Student: What surface does this nanobody cover on its target, a TraR/DksA family transcriptional regulator from Roseateles?

Tutor: A cysteine-containing loop and the neighboring helix, which carry both acidic and basic side chains.

Student: Here is the target: MDTSTNSQLASLRQSLESRLSALQAELLAAQRARGAAQDEPEAGDTKDLADRLQHDELDEAQVHRELGAMAAIEAALRRVDDGSYGDCIDCGEPVGLARLQLLPAASRCAACQGLHESRWSRRSE

And the starting nanobody: EVQLVESGGGLVQAGESLRLSCAASGSISDFESMGWYRQPPGKQREGVAAIFDNGGTHYAESVKGRFAISKANAKNTVYLQMNSLRPEDTAVYYCKVVYDDEVYWGQGTQVTVSS

The predicted pose of the binder on its target:
């Protein structure tokens, strides 16, 4: 039976590609909404304009997170293509199938991810 | 921008030791982890050892007790002390550093262990 690793990798690749497409569409929609808001007549309701400006600040933070997620997915797809997908970038041990099923773009095993997050948080402070 | 310079490879006999070093240069100096991979002839590249900026280490099972990884933060340099070398340790050894989830690879240095 040829169901195990190849089928799981194909499913994970599909998940990555689908998420990337969704993020691309979401970013495009956000850019169109921002453009449309900027093109609206100046004689519009002042409260509506203020709401859009505040919403634009929230949209900018969301766009930043979405661009980061897209970059991580693209890197994961490159790892699929070169045969290194599933190997921890820090230690070389397997990331683990269960972890990849939850987080297909993960580049680190759980242990190395925990160390990485602890370092980065403390360093940023 | 990171450039990695490996040194210390060579030809040795089984049971001997070698020390690899890898100096990182460029604009990045606070690597999250540094380490070594190797590619034996005709085989896939495999992890050998890693060291994190907090001093934690990880070793492949095949090298535990024989290899020791260390770093000199002031020199931005990682070392691999390889003791009790065996012919199966023959490989191209690649230095690797990780910063901001990006992996940077060295050019590799050949280690050959004759029986």

Tutor: We number the nanobody sequentially, without an antibody scheme. Every structure and every verdict on binding here is computed, not measured.

Student: The binder's Ser33 hydrogen-bonds to target Asp90, while its Asp53 and Asp101 form salt bridges with target Arg119 and Arg108. Where does S33K/D53K/D101Y stand against the start?

Tutor: Behind, in predicted binding, with no reliable placement. Removing acids that face arginines plausibly hurts, though the mutations aren't separated.

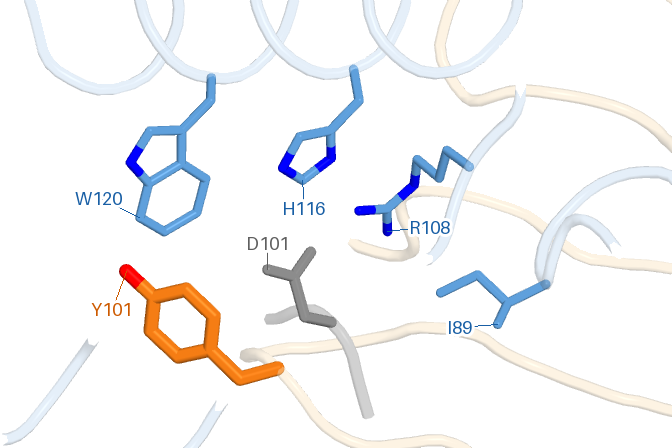
D101Y overlaid on the earlier pose near target Arg108 and His116, with the old side chain gray, the new orange and the target blue. Throughout, dashed lines are the polar contacts of just the one model drawn; the text follows the consensus of the predictions, so the two can differ.

Student: S33R/A50G/F52I changes that serine, Ala50, which grazes target Asp90 and Cys91, and CDR2's Phe52, which rests on Asp90, Cys112 and Leu115. Worth synthesizing?

Tutor: No, it is predicted to bind worse. Its position is uncertain, so contacts can't explain why.

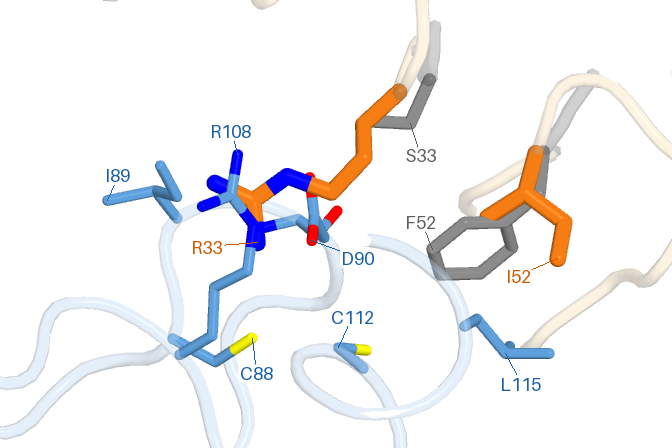
F52I and S33R overlaid on the earlier pose near target Asp90, Cys112 and Leu115.

Student: Binder Glu32 pairs with target Arg108 and touches His116 and Arg119; binder His58 lies against Cys91 and Glu93. Does E32S/F52K/H58Y make a better binder?

Tutor: A worse one, by prediction, without a settled pose. It may suffer from trading an acid for a base near the target's arginines.

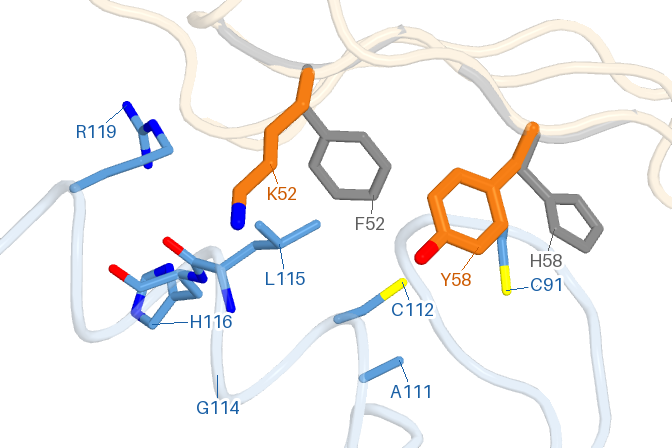
H58Y and F52K overlaid on the earlier pose near target Cys91, Leu115 and Arg119.

Student: What about A50M alone, at that light contact with the target loop?

Tutor: Probably not; binding is predicted to fall. No dependable pose emerges, perhaps because methionine lacks room.

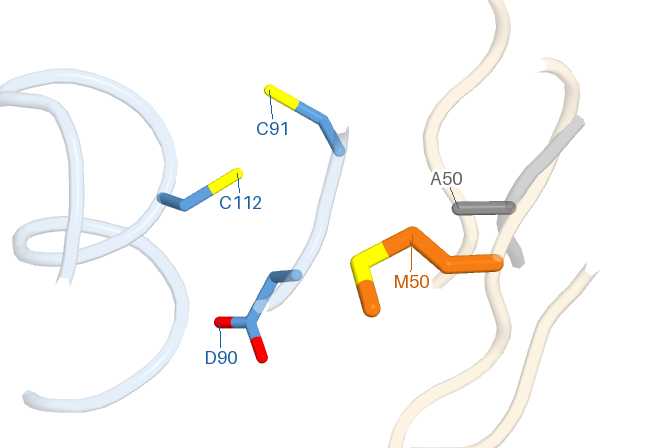
A50M beside target Asp90, Cys91 and Cys112.

Student: F52L/K96G replaces the phenylalanine and CDR3's Lys96, which hydrogen-bonds to the backbone of target Ile89 and Asp90. Where does it stand?

Tutor: Behind in the prediction, with its placement unresolved. Glycine cannot supply the lysine's side-chain bonds, which may contribute.

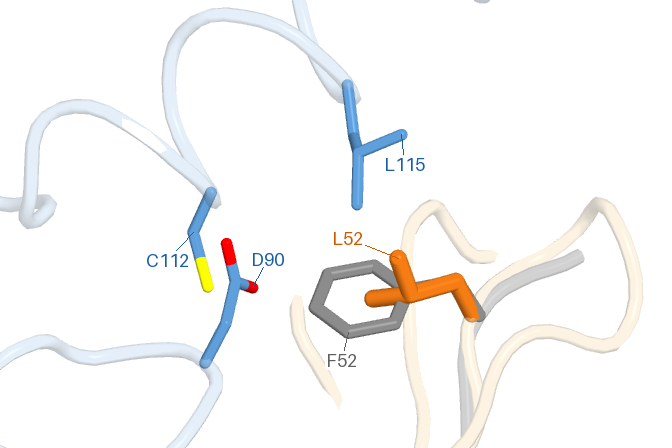
F52L overlaid on the earlier pose near target Asp90, Cys112 and Leu115.

Student: Is E32I, at CDR1's salt bridge to target Arg108, worth making?

Tutor: No, weaker binding is expected. There is no trustworthy pose, but this lone mutation suggests the basic patch prefers an acid.

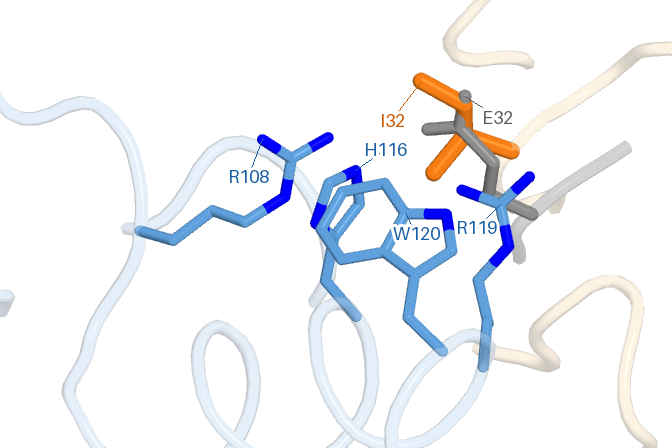
E32I near target Arg108, His116 and Arg119.

Student: Does S33F/K96R, changing both those hydrogen-bond donors to the target loop, improve things?

Tutor: No, predicted binding drops and the docking is uncertain. Both replacements are larger, so crowding is possible.

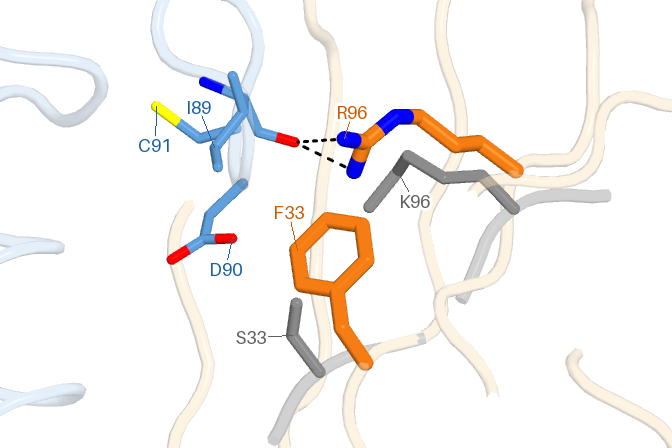
K96R and S33F by target Ile89, Asp90 and Cys91.

Student: I'm thinking about D101F, at CDR3's salt bridge to target Arg108. Worth it?

Tutor: Probably, yes; a gain is predicted, making this the best design so far. Phe101 lies on the target helix bearing Ala71, Ala72 and Ala75, and its backbone hydrogen-bonds to Arg79. Covering those small nonpolar side chains apparently outweighs the lost bridge.

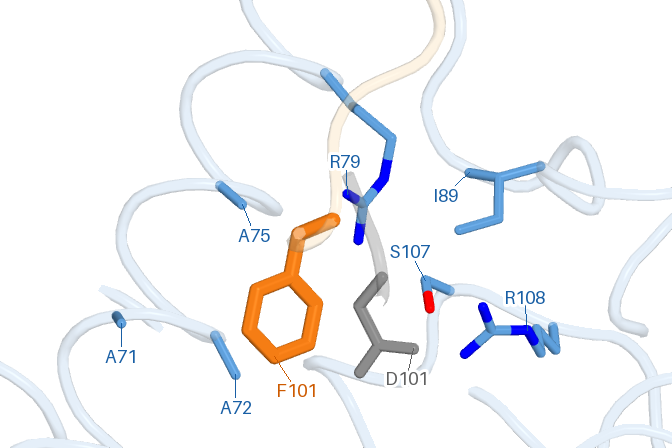
D101F with target Ala71, Ala72, Ala75 and Arg108.

Student: Keeping Phe101, where does V98S stand? Binder Val98 sits against target Ile89.

Tutor: Behind, as modelled. Ser98 hydrogen-bonds to target Asp90, but the Ile89 contact goes, as does binder Lys96's packing against Asp90. The new bond seemingly doesn't compensate here.

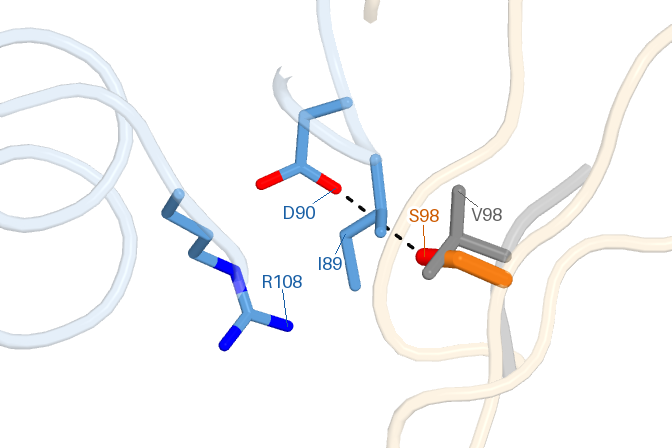
V98S near target Ile89 and Asp90.

Student: Binder Asn54 hydrogen-bonds to target Leu115's backbone, and Phe101 covers the alanines. Is N54S/F101S worth synthesizing?

Tutor: No, it is predicted to bind worse. Ser54 bonds to target Ser118 and Arg122, but Ser101 only brushes Ile89. Uncovering the alanines is the likelier cost.

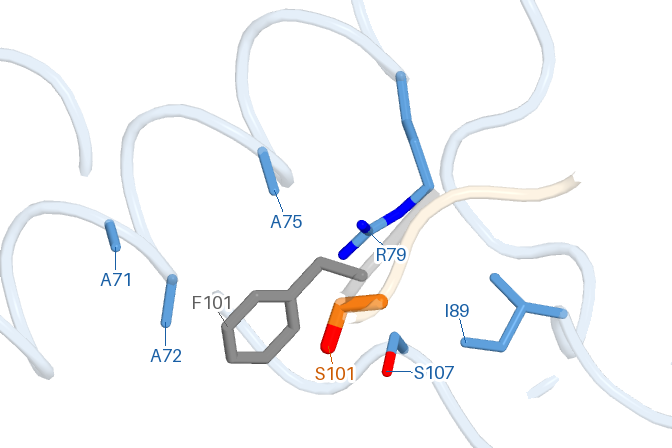
F101S near target Ala71, Ala75 and Ile89.

Student: Does S33A, at the hydrogen bond to target Asp90, make a better binder?

Tutor: A far worse one, in the prediction, with no credible pose. Only a hydroxyl is removed, so that bond probably matters in this design.

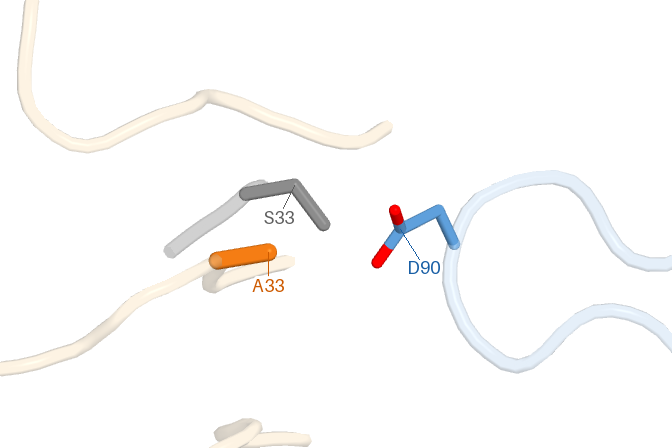
S33A beside target Asp90.

Student: What about E32D/F52H/V98S? Binder Glu32 now meets target Arg108 and His116; Phe52 meets Asp90, Cys112, Leu115 and His116; Val98 meets Ile89.

Tutor: A gain is predicted, and all three carry forward. The pose shifts: Asp32 bridges target Arg108 and Arg119 and hydrogen-bonds to His116 and Trp120. His52 keeps Asp90 and Leu115, while Ser98 both touches Ile89 and bonds to Asp90. Binder Asp30 and Phe31 engage the arginine-rich helix, though Tyr37 loses its loop contacts. V98S alone lost, so its effect may depend on its companions, or they may outweigh it.

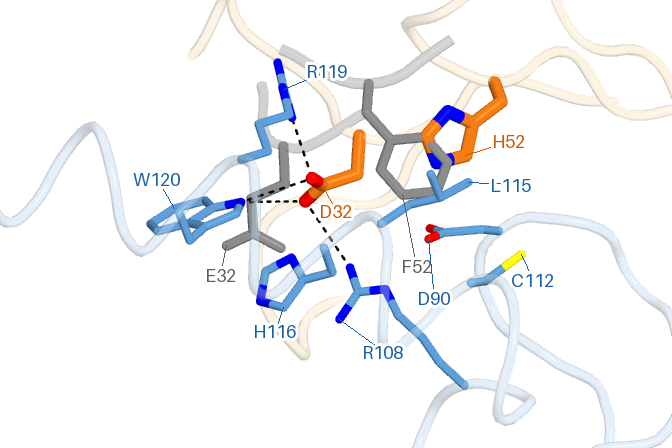
E32D and F52H among target Asp90, Arg108, Leu115 and Arg119.

Student: Binder Ala50 and His58 both now touch target Cys91. Where does A50L/H58Y stand against the best design so far?

Tutor: Behind, computationally. Both keep Cys91 and Tyr58 adds Glu93, so the contacts don't explain the decline.

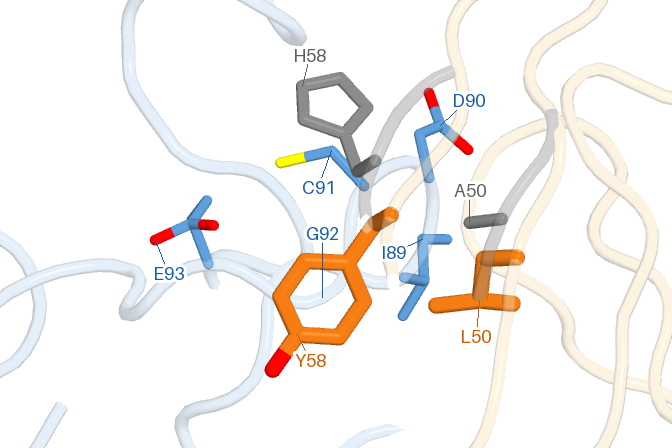
H58Y and A50L by target Cys91 and Glu93.

Student: H52Y/S98V/D100G changes the binder histidine and serine beside target Asp90, plus Asp100, which bonds to Arg108 and His116 and touches Trp120. Worth making?

Tutor: No, predicted binding is far worse, and the placement is unclear. Losing the polar side chains at 98 and 100 might undermine the shifted pose.

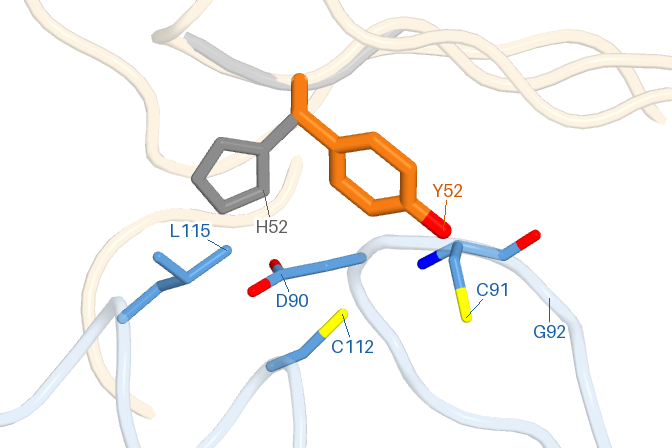
H52Y overlaid on the earlier pose near target Asp90, Cys112 and Leu115.

Student: Binder Phe31's backbone bonds to target Arg119, Asp32 sits in the basic patch, and Phe101 covers the alanines. Does F31Y/D32Y/F101Y help?

Tutor: No, a large loss is predicted. Tyr101 preserves the phenylalanine's contacts, but neither Tyr31 nor Tyr32 holds the target steadily. That points toward CDR1, probably its missing acid.

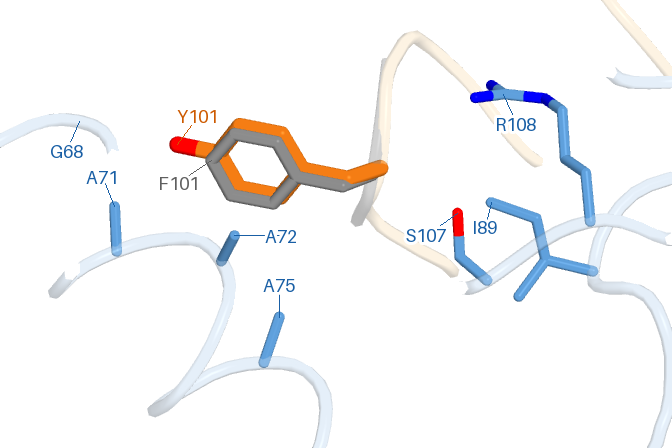
F101Y against target Ala71, Ala72 and Ala75.

Student: How about F101M/V103I, at the alanine contact and the binder valine touching target Ile89?

Tutor: Probably worth it; binding is predicted to rise, and both are kept. Met101 retains the alanines and the backbone bond to target Arg79, while Ile103 rests on Arg79. Some contacts elsewhere loosen, including binder Ser33's earlier bond to Asp90. The nonpolar pair may fit the helix better, but neither earns sole credit.

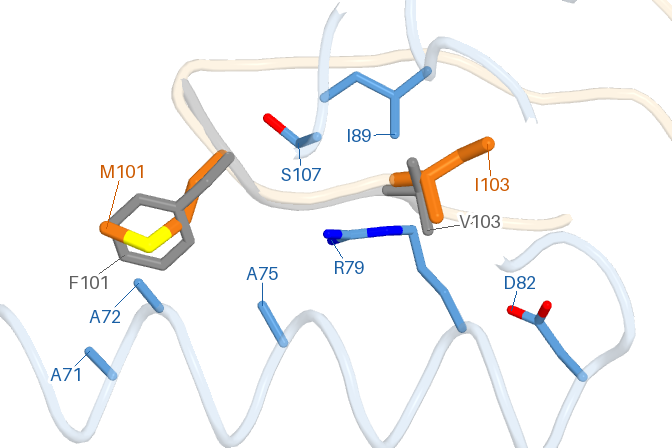
F101M and V103I near target Ala72, Ala75 and Arg79.

Student: Where does F31Y/N54D/I103N stand? Binder Phe31 bonds to target Arg119, Asn54 skims Leu115, and Ile103 lies on Arg79.

Tutor: Far behind in predicted binding, with no convincing pose. Asparagine may suit the arginine's nonpolar stem poorly, but any of the mutations could be responsible.

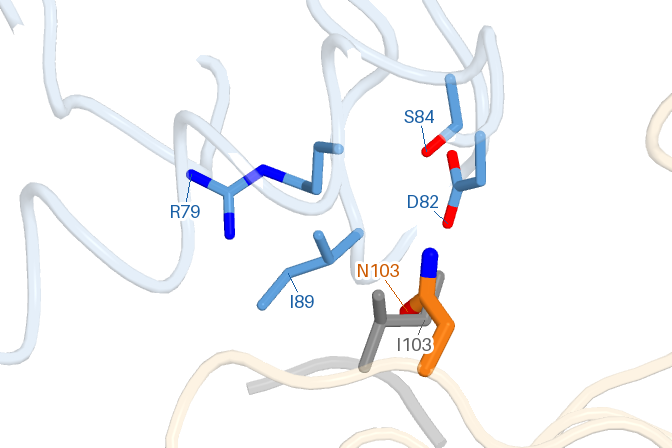
I103N near target Arg79, Asp82 and Ile89.

Student: Is K96D/D100E worth synthesizing? Binder Lys96 bonds to the target loop's backbone, and Asp100's backbone bonds to Arg108.

Tutor: No, it is expected to bind far worse, and its position is undetermined. Aspartate can't donate the lysine's bonds and may repel target Asp90, although D100E isn't tested alone.

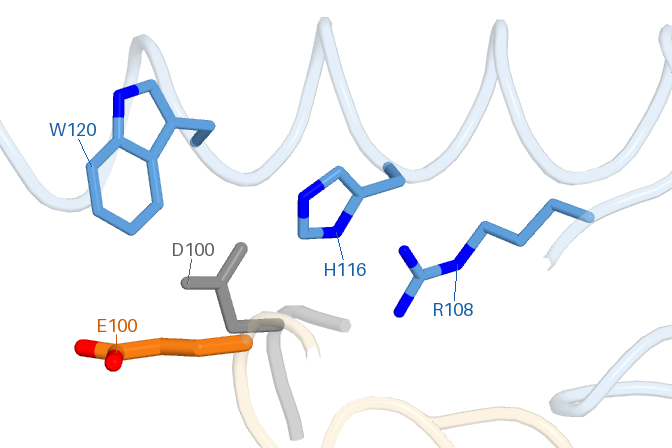
D100E overlaid on the earlier pose near target Arg108, His116 and Trp120.

Student: Which design is best overall?

Tutor: The one carrying E32D/F52H/V98S/F101M/V103I: EVQLVESGGGLVQAGESLRLSCAASGSISDFDSMGWYRQPPGKQREGVAAIHDNGGTHYAESVKGRFAISKANAKNTVYLQMNSLRPEDTAVYYCKVSYDMEIYWGQGTQVTVSS

It is predicted to bind far better than the start, with moderate confidence in its interface.

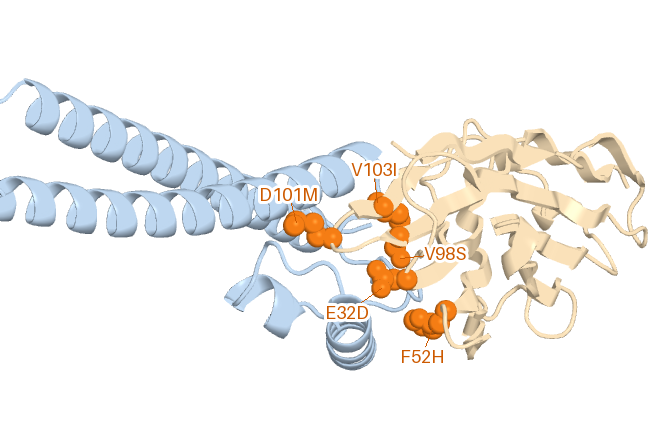
The final complex, with the target pale blue, the binder pale orange and side chains that differ from the start as orange spheres.

Student: So what does this target want?

Tutor: The predictions favor an acid at binder position 32, facing target Arg108, Arg119 and Arg123, supported by binder Asp30 and Asp53. Along the target's Ile89 and Asp90, they favor hydrogen-bond donors: Ser33, Lys96 and, alongside Asp32 and His52, Ser98. Position 101 does best with a sizeable nonpolar side chain over the target's alanines, with Ile103 against Arg79 nearby.

They disfavor removing the acid at 32, replacing Ser33, enlarging Ala50, or shrinking 101 to serine. Replacing Lys96 also looks risky, though that evidence comes only from combined mutations.